# Reshaping a minibinder against shikimate kinase

The target was shikimate kinase: MDNIVLIGFMGTGKSTVGQHLSERLELEFVDSDEVIEERAGREISSIFAEYGEEYFRDLETEVITDLSRQQRLVISTGGGVVLRQENIEQLRKKGTIILLTAEPEVILDRVKDSDRPLLEVPEPLEKIKEMLADRREYYDITEYKIDTSQMSVAEVVAEIEKIISNEGG

The starting minibinder was: GISLVRQFMRTLVEFVKAYKAGASEEELERLAERMRELLRQMSPEEIEQAGREAYDLAFYIDERKHPDFNGFPAYLVFLALLAEVQQ

This is the structural model for those sequences.
């Protein structure tokens, strides 16, 4: 069994879907952000704060390279993995890349803090739409796209199983 | 020393964590004012770098794993503070 790689914007459910999928298929679940944090000995927010983006990107590529050489993984990836073509090329060698998407309104609802809004920040929905537009071409690297907006975790897992069965058949 | 961008990013992360932990408005305003001071000192190139880092950080959040931090609000805080400083 090759790897199953989940890419997508924050708030699309990659980790939750990946965990359920791995249990159902009896594969190992790996979150690349967790591996990055284990290697760095600190949280990603701290890595950015202390060392900056270039350091983080290099560590991320190192982790992706190591994971891509393994088999029988469900890999949940961080949002920046698609920014480097070499990450995608490595992951594709032994894996099927699946994009999880959601409507901007659904993403906002999943990532905002409605109980205690931050400073009077302008129009967060428009910012999500801009971020999605910026990422659109980076996501044109797979034909397997699943819009999770109206789907349960179980329904998303079932759709992925269909994709994997067709890849084998 | 530590560059202005590094100082800003450290303070930004601290602000969002304090906010989610229920810090007082006084503590949050102290951190926000520190960030405004840093932004006012930055060159246009440093502002661009801080914006890129805040933007990229917005994509690296797993709320299940890190309930004390969310990168998307951090990016919004950066945008709001920058707008204030440039007025």
């Amino acid at each position: 069994m090759d790897n199953i790689v989940l890419i997508g914007f924050m708030g699309t459910g990659k980790s939750t879907v990946g965990q359920h999928l791995s249990e159902r298929l009896e594969l190992e679940f790996v979150d690349s952000d967790e591996v990055i944090e284990e290697r760095a000995g600190r949280e990603i927010s701290s890595i950015f704060a202390e060392y900056g983006e270039e350091y983080f990107r290099d560590l991320e590529t190192e982790v992706i390279t190591d994971l891509s050489r393994q088999q029988r993984l469900v890999i949940s990836t961080g949002g920046g993995v698609v920014l480097r073509q070499e990450n995608i090329e490595q992951l594709r060698k032994k894996g099927t890349i699946i994009l999880l998407t959601a409507e901007p309104e659904v993403i906002l609802d999943r990532v905002k803090d409605s109980d205690r809004p931050l400073l009077e920040v302008p129009e967060p929905l428009e910012k999500i739409k801009e971020m999605l537009a910026d990422r659109r071409e980076y996501y044109d690297i797979t034909e397997y796209k699943i819009d999770t907006s109206q789907m349960s975790v179980a329904e998303v897992v079932a759709e992925i199983e269909k994709i994997i069965s067709n890849e084998g058949g | 020393g530590i560059s202005l961008v590094r100082q800003f990013m450290r303070t930004l992360v601290e602000f969002v964590k304090a906010y989610k932990a229920g810090a007082s408005e006084e503590e949050l305003e102290r951190l926000a004012e520190r960030m405004r001071e840093l932004l006012r000192q930055m060159s246009p190139e440093e502002i661009e770098q801080a914006g890129r880092e805040a933007y990229d950080l917005a994509f690296y959040i797993d709320e299940r794993k890190h309930p004390d931090f969310n990168g998307f609000p951090a990016y919004l805080v950066f945008l709001a503070l920058l707008a204030e400083v440039q007025q």

All structures and binding effects here were computed, and none was measured in an experiment.

## Helix 1 and its neighbours

With R6Y+M9E+Y55I+E63W in the binder, the predicted interaction lost a great deal of strength against the starting design. The binder's R6 had hydrogen bonded to the backbone of target F48 and A49, and its Y55 to target D134. The variant could not be placed reliably on the target, so no single substitution could be blamed.

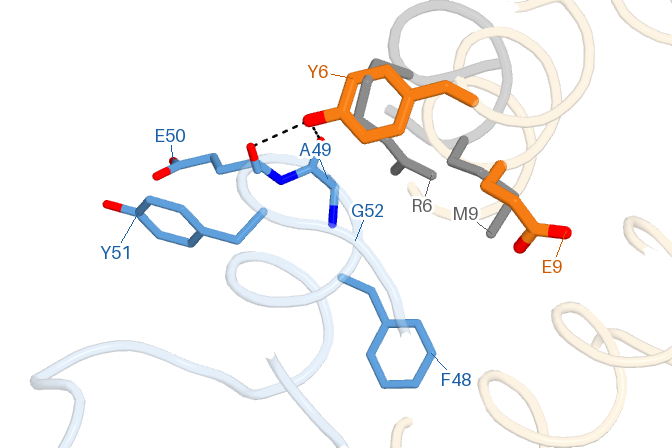
R6Y and M9E near target F48, A49 and E50, with old side chains in gray, new ones in orange and target residues in blue. These views use one predicted model apiece and draw its polar contacts as dashes; some don't hold up in repeat predictions, and the text doesn't count them.

With V13L+L28H, expected affinity stayed about level, and the starting design was retained. Leucine at position 13 lay against target S45 and A49 just as valine had, so the extra carbon found no new partner. Position 28 gave up only a glancing contact with target R116.

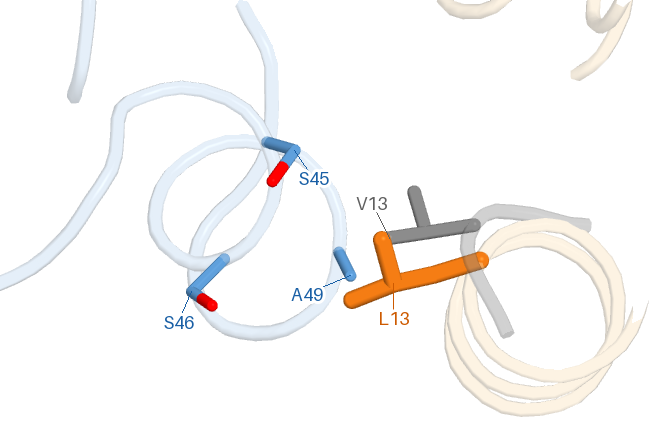
V13L beside target S45, S46 and A49.

## The long loop and helix 4

The modelled interface of D62Y+F69Y+N70Y+F72M was far worse than the starting one. The binder's Y69 gained a hydrogen bond to target E37, but position 70 lost its bond to the backbone of target V111. Methionine at 72 also covered less of a largely hydrophobic patch, letting go of target V111, P124 and K127. The losses may together have outweighed the gain.

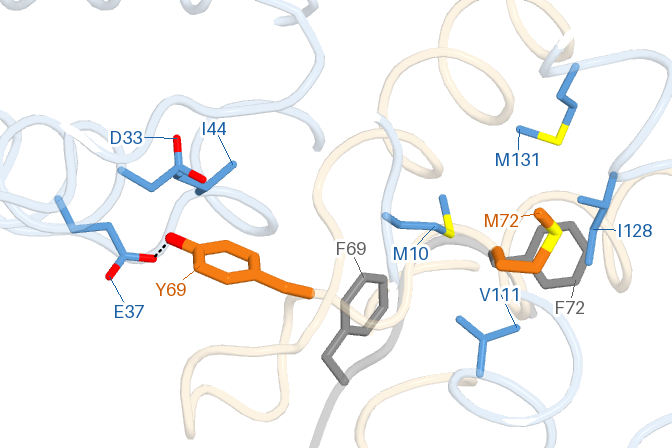
F72M and F69Y among target M10, E37, I44, I128 and M131.

Y60F+L76Y also made a much weaker predicted interaction. The binder's Y60 had nestled against target I44, F48 and F56 while hydrogen bonding to target R57, E60 and the G80 backbone. Phenylalanine, which lacks the hydroxyl, made none of those bonds and kept only I44. Tyrosine at 76 merely traded target P124 for P122, making position 60 the likelier cause.

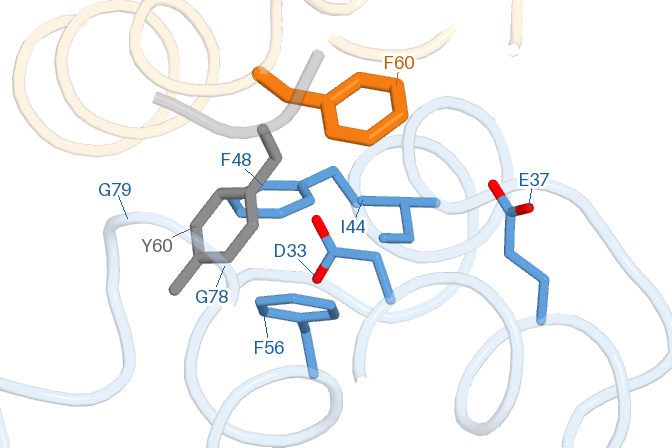
Y60F near target I44, F48 and F56.

With Y60N alone, predicted affinity fell below that of the starting design. Asparagine still touched target F56 and hydrogen bonded to R57, but no longer reached the target's E60, G80, I44 or F48. A polar group on such a short side chain was apparently not enough for this pocket.

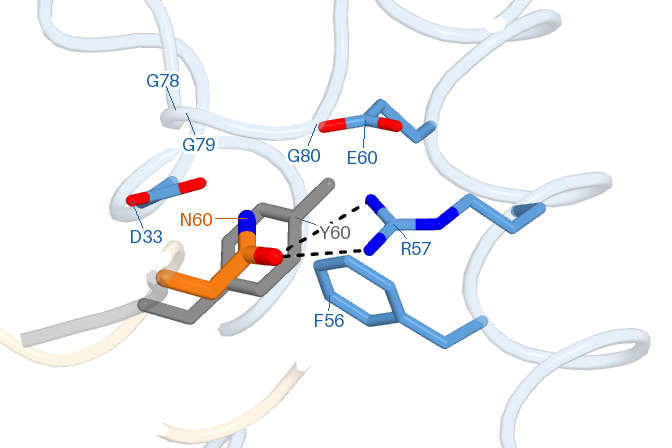
Y60N with target F56, R57, E60 and G80.

The computed interface of F15E+F72I was about as good as the starting one, and the pair was not adopted. Isoleucine at 72 held on to only target M10 and V111, while position 15 exchanged a contact with target L119 for a salt bridge to R116. Either the ring at 72 was dispensable, or new contacts such as this bridge made up for it.

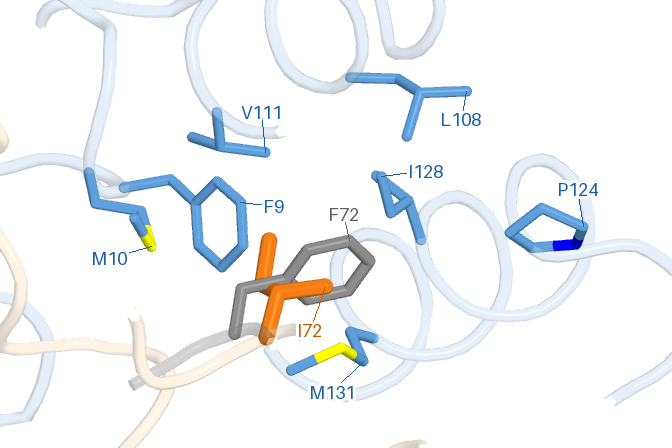
F72I among target M10, V111, P124, I128 and M131.

The Y60F+K65Y design lost predicted strength against the start. Phenylalanine again forfeited the hydrogen bonds at position 60. Tyrosine at 65 hydrogen bonded to target E34 but gave up the lysine's salt bridge with target D31, removing a positive charge from an acidic surface. Both changes could have contributed.

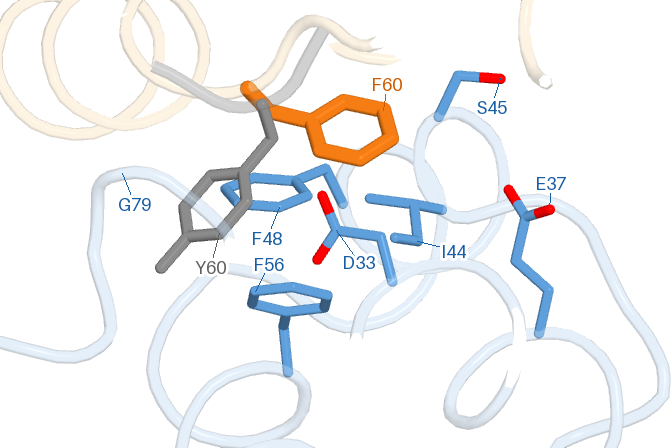
Y60F near target D33, I44, F48 and F56.

## Helix 3

With F59I, predicted affinity increased, and this became the best design so far. Phenylalanine had rested on target F9, G79, M131 and R135. Isoleucine kept F9 and G79, and its backbone formed a hydrogen bond with that of G79. Nearby, the binder's R52 gained a salt bridge to target E53. The smaller side chain may have let the helix settle better against the target's glycine-rich loop.

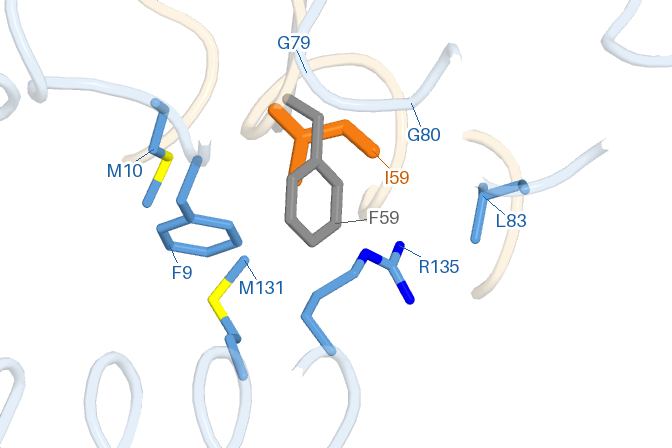
F59I beside target F9, G79, M131 and R135.

Built on that design, F15Y+Y55G+I59F+L79S gave a far poorer predicted interface. Besides undoing the previous substitution, it left positions 55 and 79 only grazing target M131 and K127, respectively. Glycine and serine offer little surface to bury, and glycine also tends to destabilize helices, which probably added to the cost.

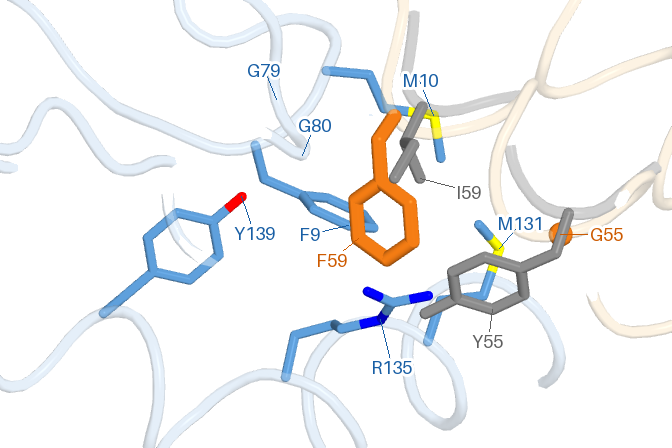
I59F and Y55G near target F9, G79, M131 and R135.

The modelled interaction gained strength with Y55E+D56A+I61V+E84R, and all four joined F59I in the best design so far. The binder's E55 formed a salt bridge with target R135, despite lying near the acidic D134. Alanine at 56 stayed against target F48, losing a salt bridge to target R57 but also escaping the negative charge of target E53. Valine at 61 still touched target I44, and arginine at 84 had no lasting partner. Better charge matching was a plausible explanation, though no substitution was tested alone.

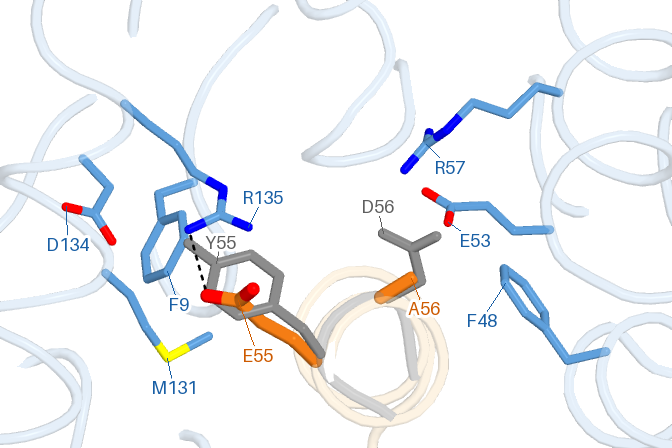
Y55E and D56A with target F48, E53, R57, D134 and R135.

## Across the helices and the long loop

With Y75H+L79I, expected affinity dropped below the best design so far. Histidine at 75 kept target K127 but lost M131, whose nonpolar side chain may prefer the larger tyrosine ring. Isoleucine at 79 added target P122, while farther away the binder's Y19 lost hydrogen bonds to target R116 and P117.

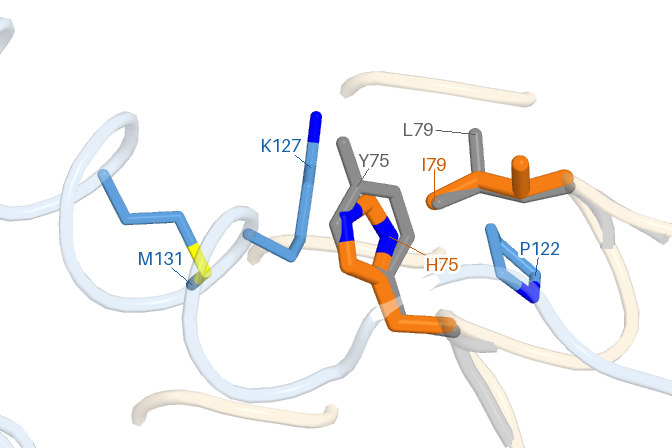
Y75H and L79I beside target P122, K127 and M131.

The predicted interface of A58V+E63A+K65Y+L79F was much worse than that of the best design so far. The binder's E63 had hydrogen bonded to target S114, and its K65 had formed salt bridges with target D31 and D33. Neither replacement held a stable contact, and the binder shifted on the target. Phenylalanine at 79 added target V121 and M131, seemingly too little to replace the polar anchors.

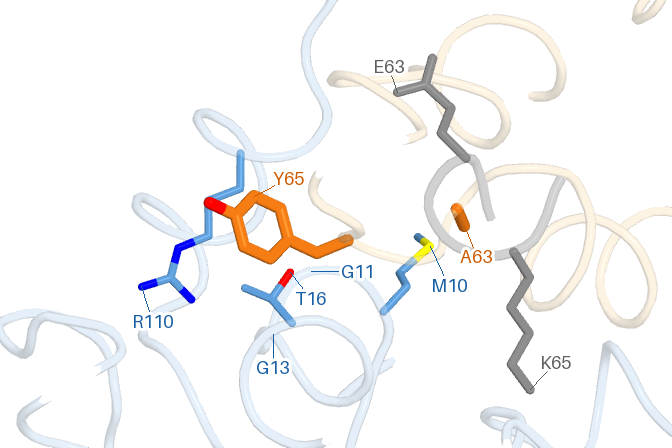
E63A and K65Y near target M10, G11, T16 and R110, with the old binder laid onto the new pose.

M9F+Y19R+H66N+F72L likewise weakened the computed interaction sharply. Arginine at 19 lost the tyrosine's hydrogen bonds to the backbone of target P117 and L118, and brought a positive charge alongside target R116. Asparagine at 66 dropped the histidine's contacts with target E37 and E43, and leucine at 72 fell short of target P124. Firmer contact between position 9 and target A49 apparently could not compensate.

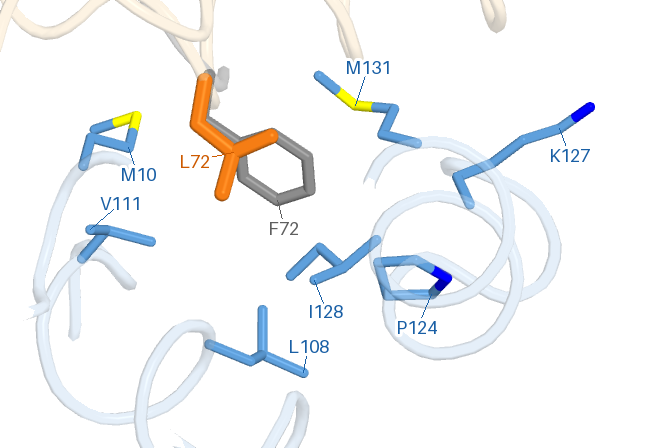
F72L among target M10, V111, P124 and I128.

With M9K+E55W+I59F+F72L, predicted affinity fell steeply. The design removed the glutamate that had paired with target R135, restored the less favored phenylalanine at 59 and shrank the side chain at 72. No dependable bound structure emerged, so its contacts could not explain the result.

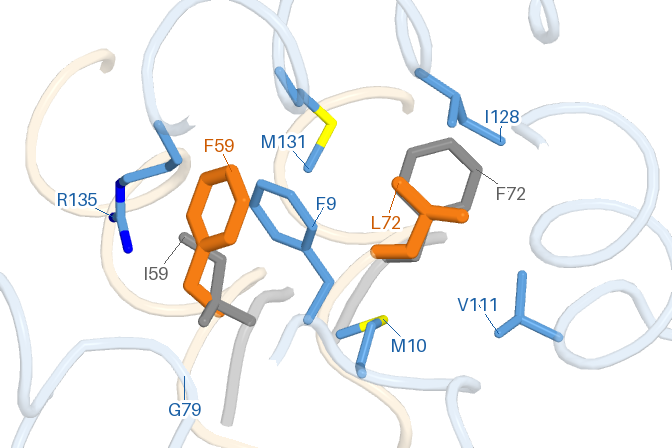
I59F and F72L with target F9, M10, G79, I128 and R135.

The modelled interface of R10N+Y60Q roughly matched the best design so far, which stayed in place. Asparagine at 10 replaced a salt bridge to target E50 with a hydrogen bond to the backbone of A49. Glutamine at 60 hydrogen bonded to target D33 and R57 while leaning on I44 and F56. Being longer than asparagine and more polar than phenylalanine, it may have served both sides of the pocket's chemistry.

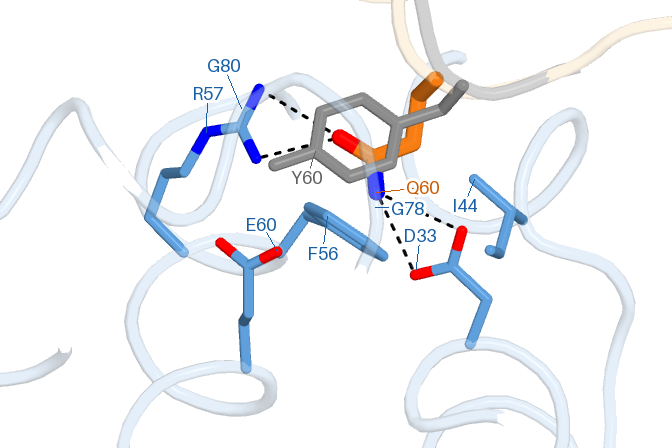
Y60Q with target D33, I44, F56 and R57.

The V13Y+F72Y+P73K+Y75E design lost much of its predicted strength. Tyrosine at 72 added a hydrogen bond to the backbone of target P124, and glutamate at 75 a salt bridge to target K127. However, positions 73 and 75 parted from target L118 and M131, and the binder's K17 and Y19 lost polar contacts. Putting charges against nonpolar partners may have cost more than the new bonds returned.

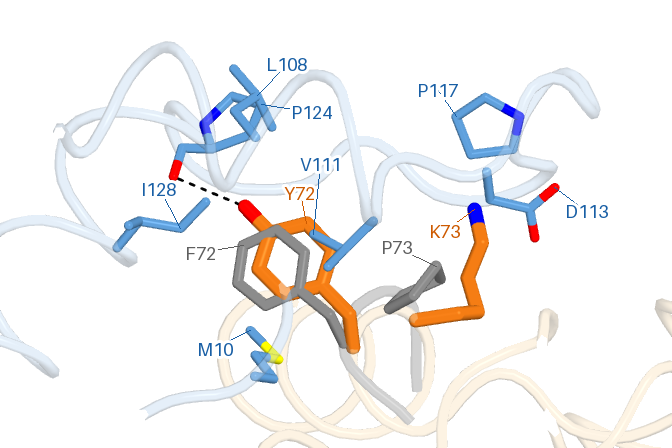
F72Y and P73K near target M10, V111, D113 and P124.

With Y60N+F72V, expected affinity decreased relative to the best design so far. Asparagine again kept only target F56 and R57, and valine at 72 lost target P124. The result echoed Y60N alone, so the valine's share was unclear.

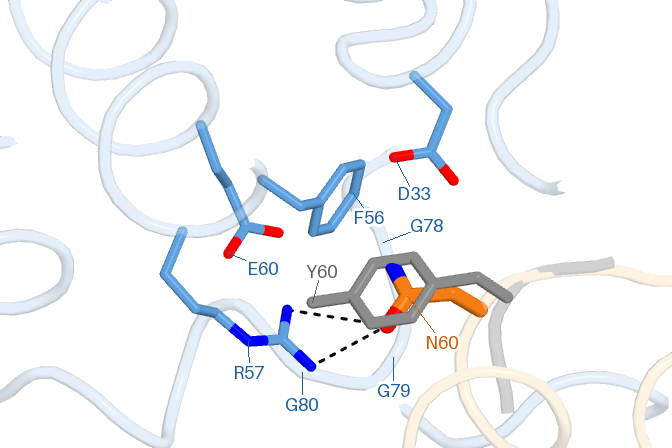
Y60N beside target F56, R57, E60 and G80.

The predicted interface of P73L+A83K was better than that of the best design so far, and both substitutions were kept. Proline at 73 had touched target D113 and L118, whereas leucine touched only L118, and the binder's K20 now rested against D113. Lysine at 83 made no persistent contact. Pairing leucine with leucine was chemically sensible, but the contacts did not clearly account for the gain.

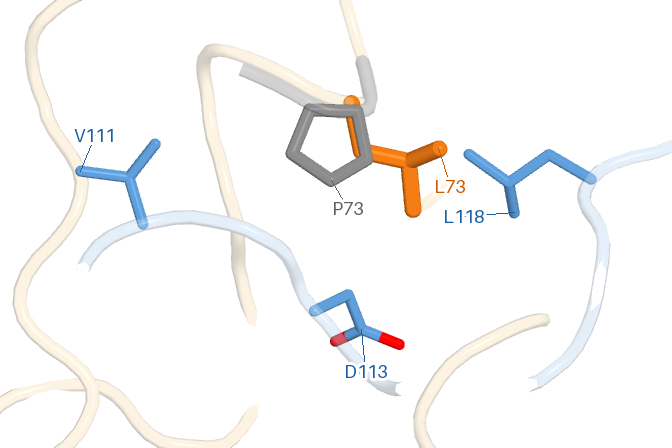
P73L near target V111, D113 and L118.

## The whole interface

The best design overall carried Y55E+D56A+F59I+I61V+P73L+A83K+E84R. It was predicted to bind far better than the start, with a confidently modelled interface.

Its sequence was: GISLVRQFMRTLVEFVKAYKAGASEEELERLAERMRELLRQMSPEEIEQAGREAEALAIYVDERKHPDFNGFLAYLVFLALLKRVQQ

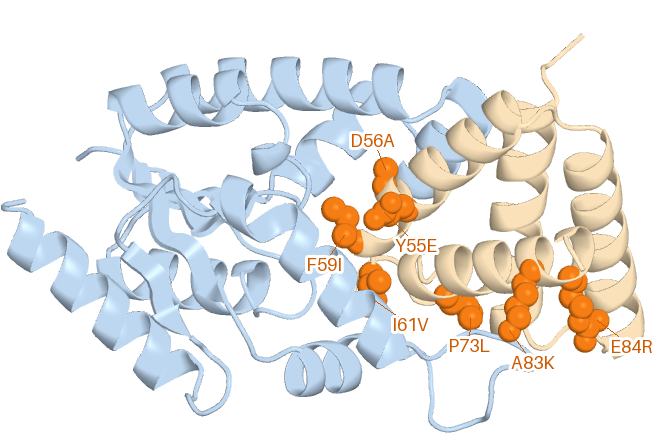
The final complex, with the target in pale blue, the binder in pale orange and side chains that differ from the start as orange spheres.

At the centre of the interface, the predictions favored isoleucine over phenylalanine at binder position 59, against target F9 and G79. At position 60 they favored a side chain that could both reach the target's nonpolar I44 and F56 and hydrogen bond to R57. Tyrosine did this, and glutamine was tolerated alongside R10N, but every design with phenylalanine or asparagine there fared worse. Only these two positions were changed on their own.

Elsewhere the evidence came from combinations. On helix 4, the predictions favored hydrophobic side chains: binder F72 against target M10 and I128 (isoleucine was tolerated in one pairing), L73 against target L118, and Y75 against target M131. On helix 3, the favored combination had glutamate at 55 and a small, neutral alanine at 56, beside target E53.

Around the edges, the favored designs kept binder K17, K20, K65 and H66 facing the target's acidic residues, and Y19 against target R116 and L118. The changes to avoid, as far as the predictions showed, were stripping the long loop of its polar anchors, charging positions 73 and 75, and cutting positions 55 and 79 down to very small residues.